Ranking variants of a minibinder against a Streptomyces NTF2 family protein

The starting design is a 68-residue, three-helix minibinder that rests mainly its first and third helices on the target, a nuclear transport factor 2 family protein from Streptomyces. All structures and binding changes here are computed predictions, with nothing measured at the bench.

Target sequence: MIIADTEEARRDAGLVLEFFGTVLSGEKDTGAVPRFLAEDFVDHDADGPRQAGGRQQAGRPVGGPAAGVRPLQVIAAAGHVVVRFLLECPGAPSVPFSDTYRLADGRITEHWHVVGSTG

Starting binder: MTKEERREMKRGMIAIVEEYKRRKALIPPGDKEEIERLRQEYLRIARDFLSSFPEGGFLYRMVMILTS

Here is the predicted structure of the unmutated complex.
């Protein structure tokens, strides 16, 4: 489901979905990262590597091949895109995420996520 | 973080994943134990590198996905 009421919002949603399909699934083209993320990209998640790294280091990697993302809902407005999505791995339960991105000049410039209860 | 530090963070993340992929390509695809050992080694490398930056969380999640 995509909600975007202006041409700019539709363009922004499309860019984020292209980023998901190019880098976070499919070919997982690492070299494409600079095309999508601004040089001065800002991540507002101050605890991210410590939080994520602890889980992964504790032996809970995304298990089978090809961990990827499946978008569930995309809302775009005012230079921002919110995506609810699943991180999918064969043989393991999917993990829900909600990301917010700010876009400018055809690139993602900022990211937030909500650390929600999982349950 | 300065703009230059953000560039170095992003560039370093890319380099870590590219090195993982290069070394993975030398392992027979059926050797899943060795591939997983290599992946865990590079996840540790990426975590140590990105944890030196206050804003490295999103990039680390990308490393987890890109190395899967």
């Amino acid at each position: 489901m995509i909600i975007a009421d202006t041409e700019e919002a539709r363009r922004d949603a499309g860019l984020v979905l292209e980023f998901f399909g190019t880098v976070l699934s499919g070919e997982k083209d690492t070299g494409a990262v600079p095309r999508f993320l601004a040089e001065d990209f800002v991540d507002h998640d101050a605890d991210g590597p410590r939080q994520a790294g602890g889980r992964q280091q504790a032996g809970r990697p995304v298990g089978g091949p090809a961990a990827g993302v499946r978008p569930l809902q995309v809302i775009a407005a005012a230079g921002h895109v919110v995506v609810r999505f699943l991180l999918e791995c064969p043989g393991a339960p999917s993990v829900p995420f909600s990301d917010t991105y700010r876009l400018a000049d055809g690139r993602i410039t900022e990211h937030w996520h909500v650390v929600g209860s999982t349950g | 973080m300065t703009k230059e530090e953000r560039r170095e963070m992003k560039r370093g993340m890319i380099a870590i994943v590219e090195e993982y992929k290069r070394r993975k390509a030398l392992i027979p695809p059926g050797d899943k134990e060795e591939i997983e050992r290599l992946r865990q080694e590079y996840l540790r490398i990426a975590r140590d590198f990105l944890s030196s930056f206050p804003e490295g969380g999103f990039l680390y999640r990308m490393v987890m996905i890109l190395t899967s």

Helix 1 runs along target Thr30, Pro34 and Leu37 and brings basic side chains up to target Glu39 and Asp40. Helix 3 sets Phe58, Met62 and Ile65 against a hydrophobic surface that includes target Phe19, Leu24 and Leu87. Residues belong to the binder unless marked as the target's, and each round builds on the current lead, initially the starting design.

Round 1 puts methionine in place of Arg6 and histidine in place of Tyr60, and predicted binding is greatly reduced. Arg6 lies against target Asp40 and Val42, and Tyr60 against target Pro49. Losing a positive charge beside an aspartate may hurt, but the variant has no reliable pose to inspect.

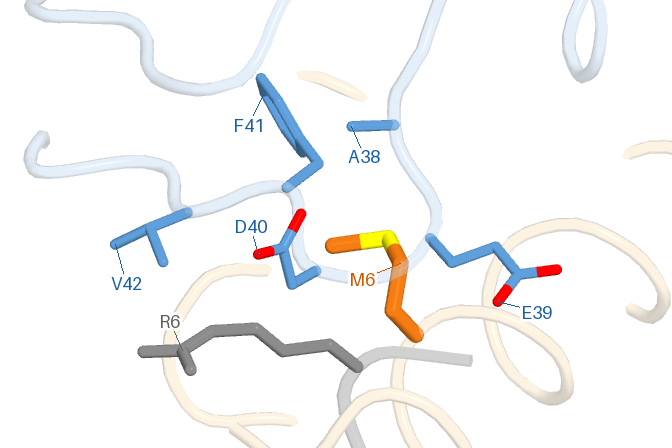
Methionine in place of Arg6 near target Asp40 and Val42, with the old side chain gray, the new one orange and target residues blue. The close-ups each come from a single predicted structure, whose polar contacts are dashed; the text follows the consensus of the predictions, so the two can differ.

With histidine in place of Lys3 and methionine in place of Leu50, round 2 is predicted to bind far more weakly. Lys3 meets target Asp40, while Leu50 grazes target Pro49. A mostly neutral histidine could suit the acid less well, though the new contacts are uncertain.

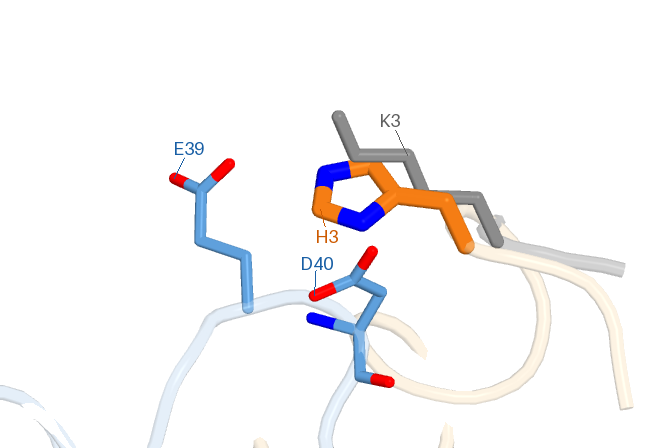
Histidine in place of Lys3, overlaid on the earlier pose beside target Glu39 and Asp40.

Round 3 tries glutamate in place of Arg47 and lysine in place of Met64, with a strongly negative predicted effect. Arg47 only brushes target Pro49, Met64 has no consistent partner, and the variant cannot be placed reliably, so the contacts leave this unexplained.

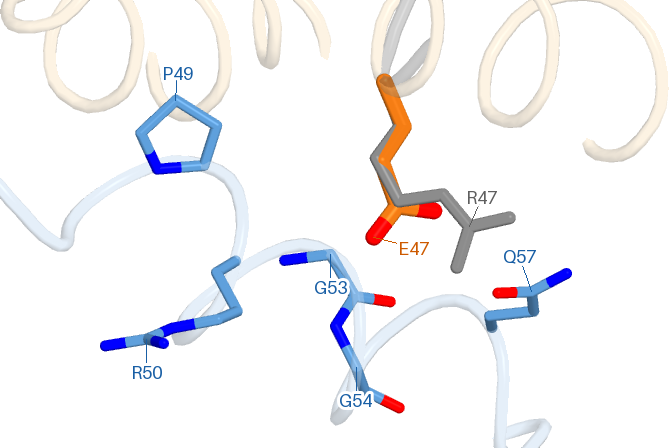
Glutamate in place of Arg47, overlaid on the earlier pose near target Pro49 and Arg50.

In round 4, phenylalanine in place of Lys10 and valine in place of Arg61 sharply reduce predicted binding. Phe10 still touches target Leu37 but cannot make lysine's hydrogen bonds to the backbone of target Leu37 and Ala38. The short Val61 loses both the contact with target Phe97 and the salt bridge to target Asp99. Either mutation could be responsible.

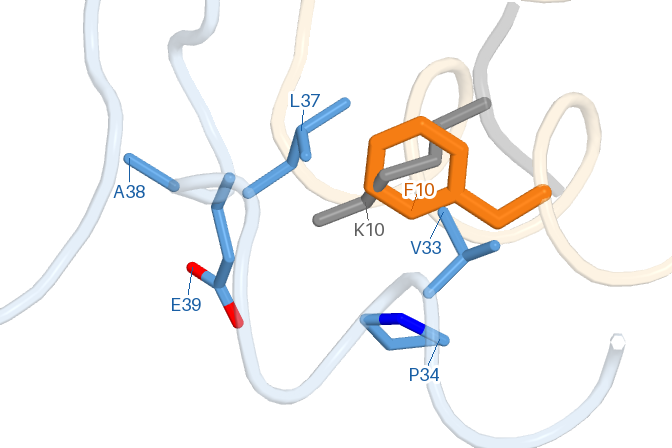
Phenylalanine in place of Lys10, with target Leu37, Ala38 and Glu39.

Round 5 has proline in place of Glu18 and phenylalanine in place of Leu59, and predicted binding falls steeply. In the current lead, Glu18 rests on target Thr30 and Leu59 skims target Leu37. No dependable pose emerges, but proline lacks a backbone amide hydrogen and may disrupt helix 1.

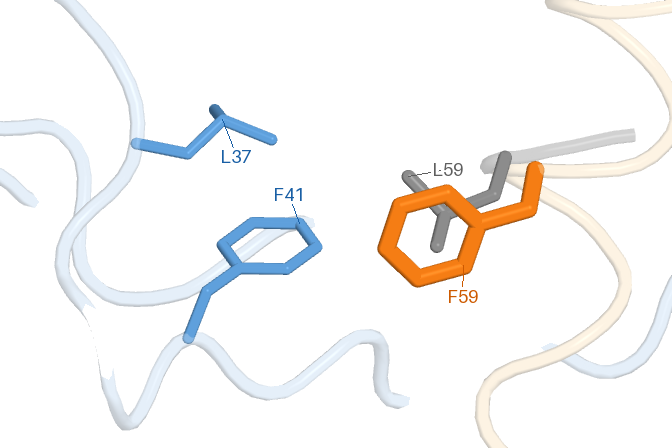
Phenylalanine in place of Leu59, with target Leu37 and Phe41.

Glutamate in place of Gly57, alone in round 6, has a large negative predicted effect. The glycine backbone hydrogen-bonds to target Asp43 at the start of helix 3. The variant's placement is uncertain, but a side chain here could crowd that close approach, and an acidic one could also repel the aspartate.

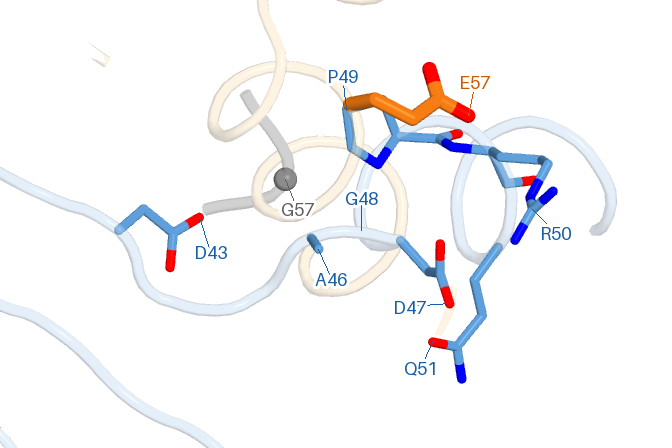
Glutamate in place of Gly57, overlaid on the earlier pose near target Asp43, Ala46 and Asp47.

Round 7 brings valine in place of Glu55 and methionine in place of Arg61, and predicted binding is improved. Val55 keeps the contact with target Asp43 and adds target Ala46. Met61 gives up the salt bridge to target Asp99 but stays against target Phe97, while Arg6 gains a salt bridge to target Asp40. Removing an acid beside an acid may help, as may a flexible nonpolar chain against an aromatic ring. Both mutations pass into the current lead.

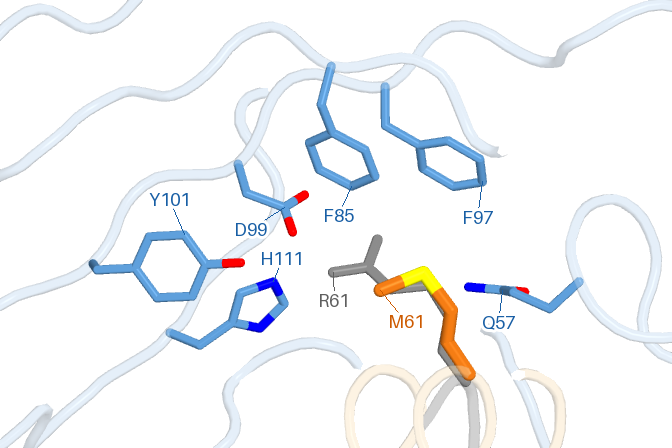
Methionine in place of Arg61, with target Phe85, Phe97 and Asp99.

Round 8, with leucine in place of Arg6 and alanine in place of Arg7, is predicted to bind much more weakly. Between them, the arginines cover target Glu39, Asp40 and Val42. There is no trustworthy new pose, but neither replacement can form a salt bridge, which suggests this acidic patch needs positive partners.

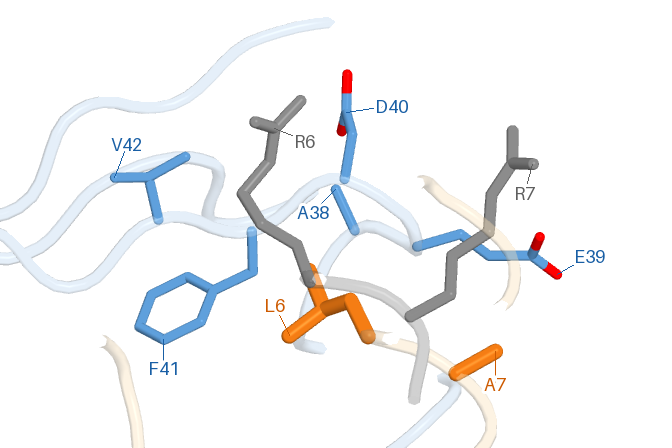
Leucine in place of Arg6 and alanine in place of Arg7, with target Glu39, Asp40 and Val42.

Tryptophan in place of Phe53 in round 9 greatly reduces predicted binding. This loop residue hydrogen-bonds to target Arg50 through its backbone, which tryptophan could also do. The larger ring may disturb the loop's shape, although the modelled complex is too uncertain to tell.

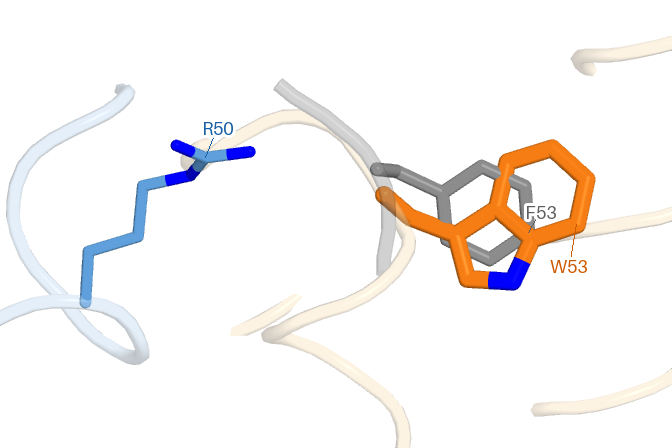
Tryptophan in place of Phe53, overlaid on the earlier pose beside target Arg50.

Round 10 puts glutamate in place of Val55 and tyrosine in place of Phe58, leaving predicted binding essentially unchanged. Glu55 loses target Ala46 and only brushes target Asp43. Tyr58 gains a hydrogen bond to target Tyr101 but loses contact with target Phe19. The mutations may be individually mild or may cancel out, and the current lead keeps Val55 and Phe58.

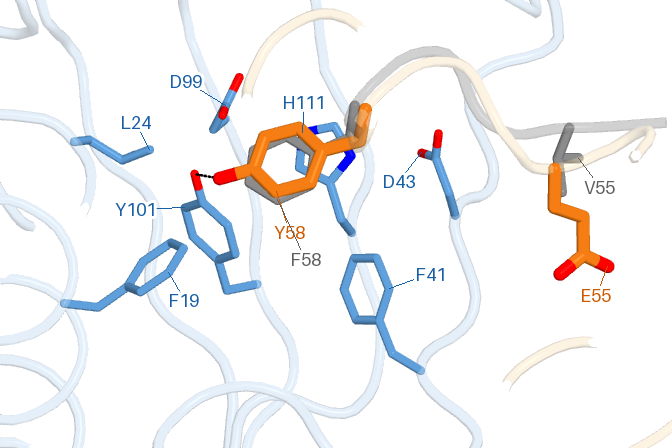
Tyrosine in place of Phe58 and glutamate in place of Val55, with target Phe19, Asp43 and Tyr101.

For round 11, aspartate goes in place of Gly57, and the predicted effect is strongly negative. In the current lead, the glycine backbone bonds to target Asp43 and to the backbone of target Asp45. As with glutamate, no clear pose results. Both replacements are acidic, so crowding and repulsion remain plausible and cannot be separated.

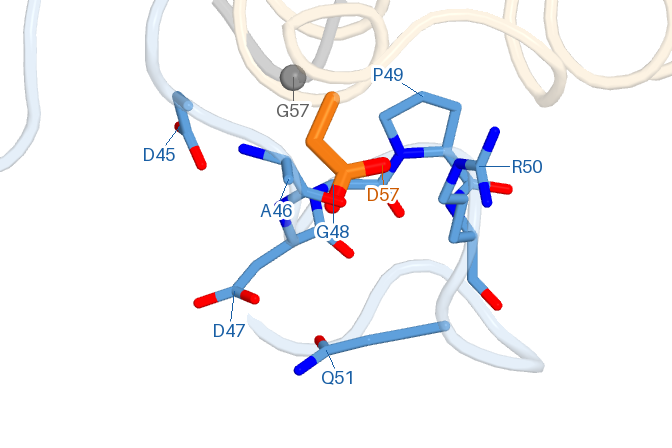
Aspartate in place of Gly57, overlaid on the earlier pose near target Asp45 and Asp47.

Round 12 pairs glutamine in place of Glu18 with tyrosine in place of Leu66, and predicted binding is much reduced. Glu18 contacts target Thr30 and Gly31, and Leu66 nestles among target Val23, Lys28 and Thr30. Tyrosine may be too bulky there, but its position is unresolved and losing Glu18 could also matter.

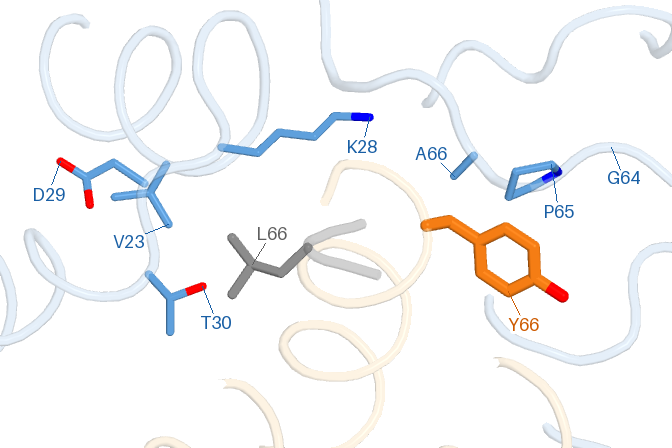
Tyrosine in place of Leu66, overlaid on the earlier pose among target Val23, Lys28 and Thr30.

Methionine in place of Leu50 and alanine in place of Phe53 give round 13 far weaker predicted binding. The original residues meet target Pro49 and Arg50, respectively, and the variant finds no convincing placement. Together with round 9, this hints that phenylalanine's size supports the loop, though Met50 also appeared in round 2 and may contribute.

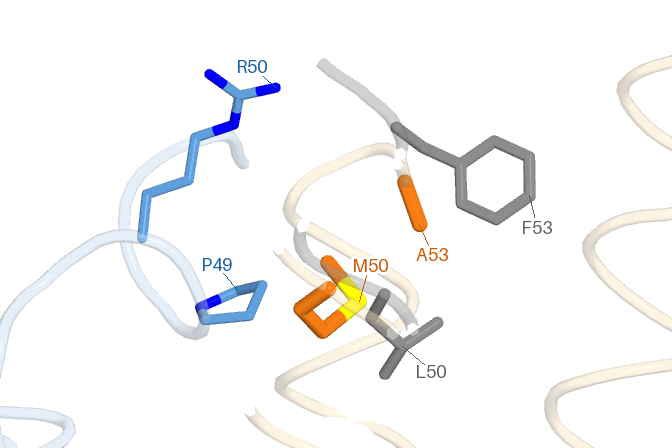
Methionine in place of Leu50 and alanine in place of Phe53, overlaid on the earlier pose by target Pro49 and Arg50.

Round 14, with glutamine in place of Ser52 and asparagine in place of Val55, is predicted to bind more tightly. Ser52 has no regular partner, whereas the Gln52 backbone hydrogen-bonds to target Arg50. Asn55 trades valine's packing for a hydrogen bond to the backbone of target Asp43 and contact with target Asp45. A neutral amide plausibly suits this acidic loop, and Arg39 and Gln40 also gain bonds to the target backbone. Both mutations are kept, their separate contributions unknown.

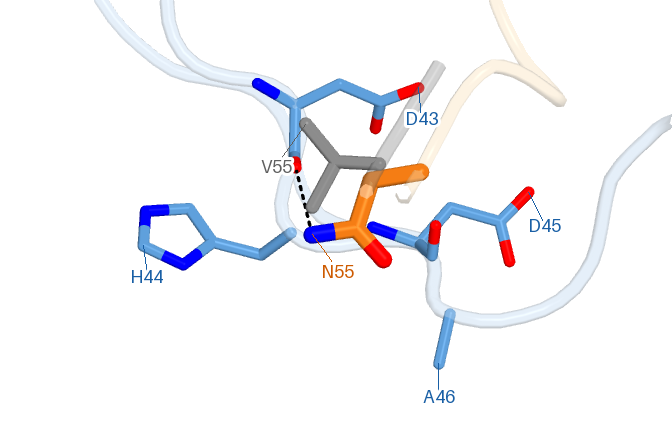
Asparagine in place of Val55, with target Asp43, His44, Asp45 and Ala46.

Round 15 uses valine in place of both Arg11 and Leu50, and predicted binding drops sharply. Val11 loses the salt bridge to target Glu39, while Val50 sits more fully against target Pro49 than leucine does. The missing charge may be the cause, as may valine's low preference for helices.

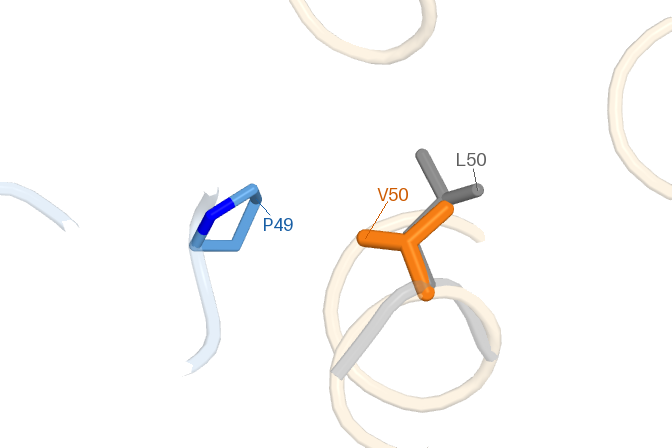
Valine in place of Leu50, beside target Pro49.

With glutamate in place of Gln40 in round 16, predicted binding is about the same. Glutamine's hydrogen bond to the backbone of target Gly63 disappears, while Ser68 gains one to target Lys28. The Gln40 bond seems dispensable or compensated, and the current lead stays as it is.

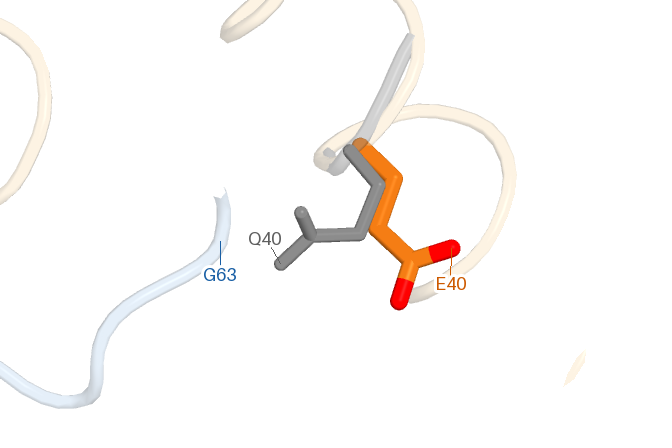
Glutamate in place of Gln40, beside target Gly63.

Round 17 tests tryptophan in place of Ile65, and the predicted effect is large and negative. The ring keeps isoleucine's contacts with target Leu24 and Leu87 and reaches target Gln56 and Val69. Meanwhile, Ile14 leaves target Thr30 and Arg39 loses its bond to target Gly64, suggesting that the extra bulk shifts the binder's seating.

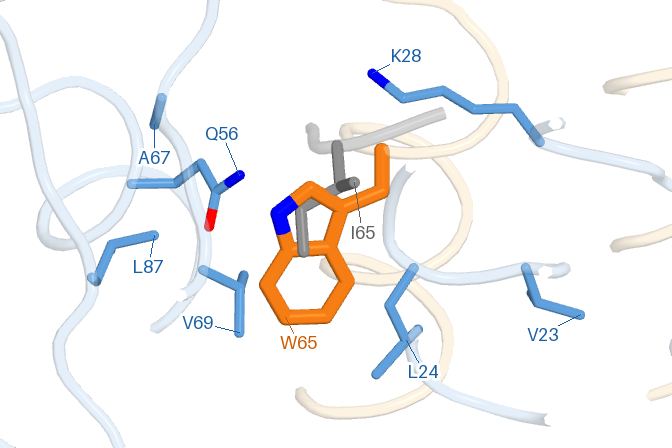
Tryptophan in place of Ile65, with target Leu24, Gln56, Val69 and Leu87.

In round 18, tyrosine in place of Asn55 and tryptophan in place of Phe58 greatly reduce predicted binding. Tyr55 lies along the target loop but lacks asparagine's hydrogen bond to target Asp43. Trp58 adds contact with target Leu37 and a hydrogen bond to target His111, yet Leu43, Tyr60 and Met64 lose contacts elsewhere. The larger rings may fit locally at their neighbours' expense.

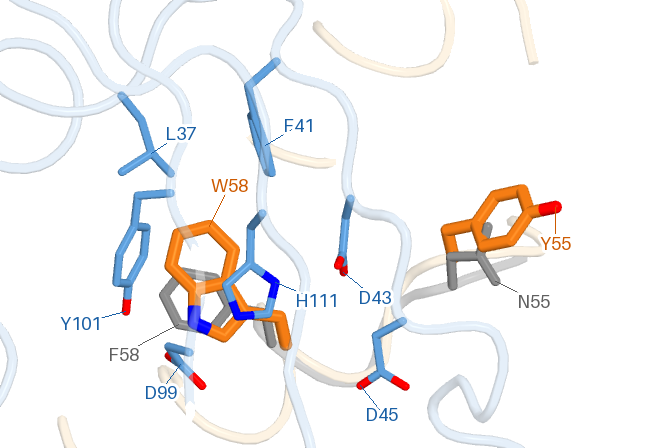
Tryptophan in place of Phe58 and tyrosine in place of Asn55, with target Leu37, Asp43 and His111.

Round 19 puts leucine in place of Lys10, and predicted binding is improved. Leu10 stays against target Leu37 and Glu39, giving up lysine's salt bridge to the latter and its contact with target Val33. Arg6 regains its salt bridge to target Asp40, which Arg7 also touches again. A helix-friendly aliphatic side chain may seat this stretch better, and the mutation is kept.

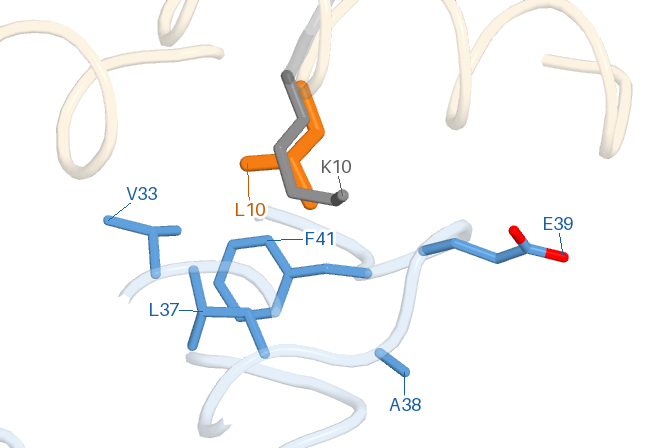
Leucine in place of Lys10, with target Val33, Leu37 and Glu39.

The round 19 variant ranks best overall and is predicted to bind far more tightly than the start, with a confidently modelled interface. It carries leucine in place of Lys10, glutamine in place of Ser52, asparagine in place of Glu55 and methionine in place of Arg61.

Final binder: MTKEERREMLRGMIAIVEEYKRRKALIPPGDKEEIERLRQEYLRIARDFLSQFPNGGFLYMMVMILTS

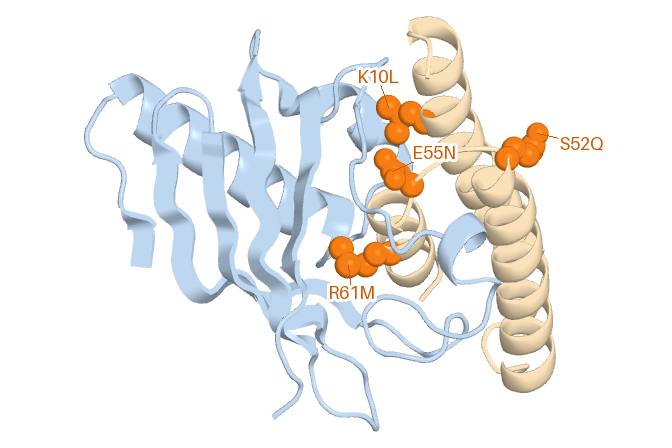
The final complex, with the target pale blue, the binder pale orange and side chains that differ from the start as orange spheres.

On helix 1, the predictions favor arginines at positions 6, 7 and 11 facing target Glu39 and Asp40, although these were only changed in paired mutations. Position 10 does best with leucine against target Leu37. Around the target's acidic Asp43 loop, the preferred arrangement is glycine at 57 for close backbone hydrogen bonding and a small neutral residue at 55, best seen as Asn55 together with Gln52. Nearby, Phe53 is favored as it stands.

On helix 3, the predictions favor nonpolar side chains of fitting size: Phe58 among target Phe19, Phe41 and Tyr101, Met61 on target Phe97, and Met62, Ile65 and Leu66 along the adjoining hydrophobic surface. They argue against acids at 57 and tryptophan at 53 or 65, and more tentatively against proline in helix 1 or removing its arginines. Reaching more target residues with a larger side chain does not by itself improve predicted binding.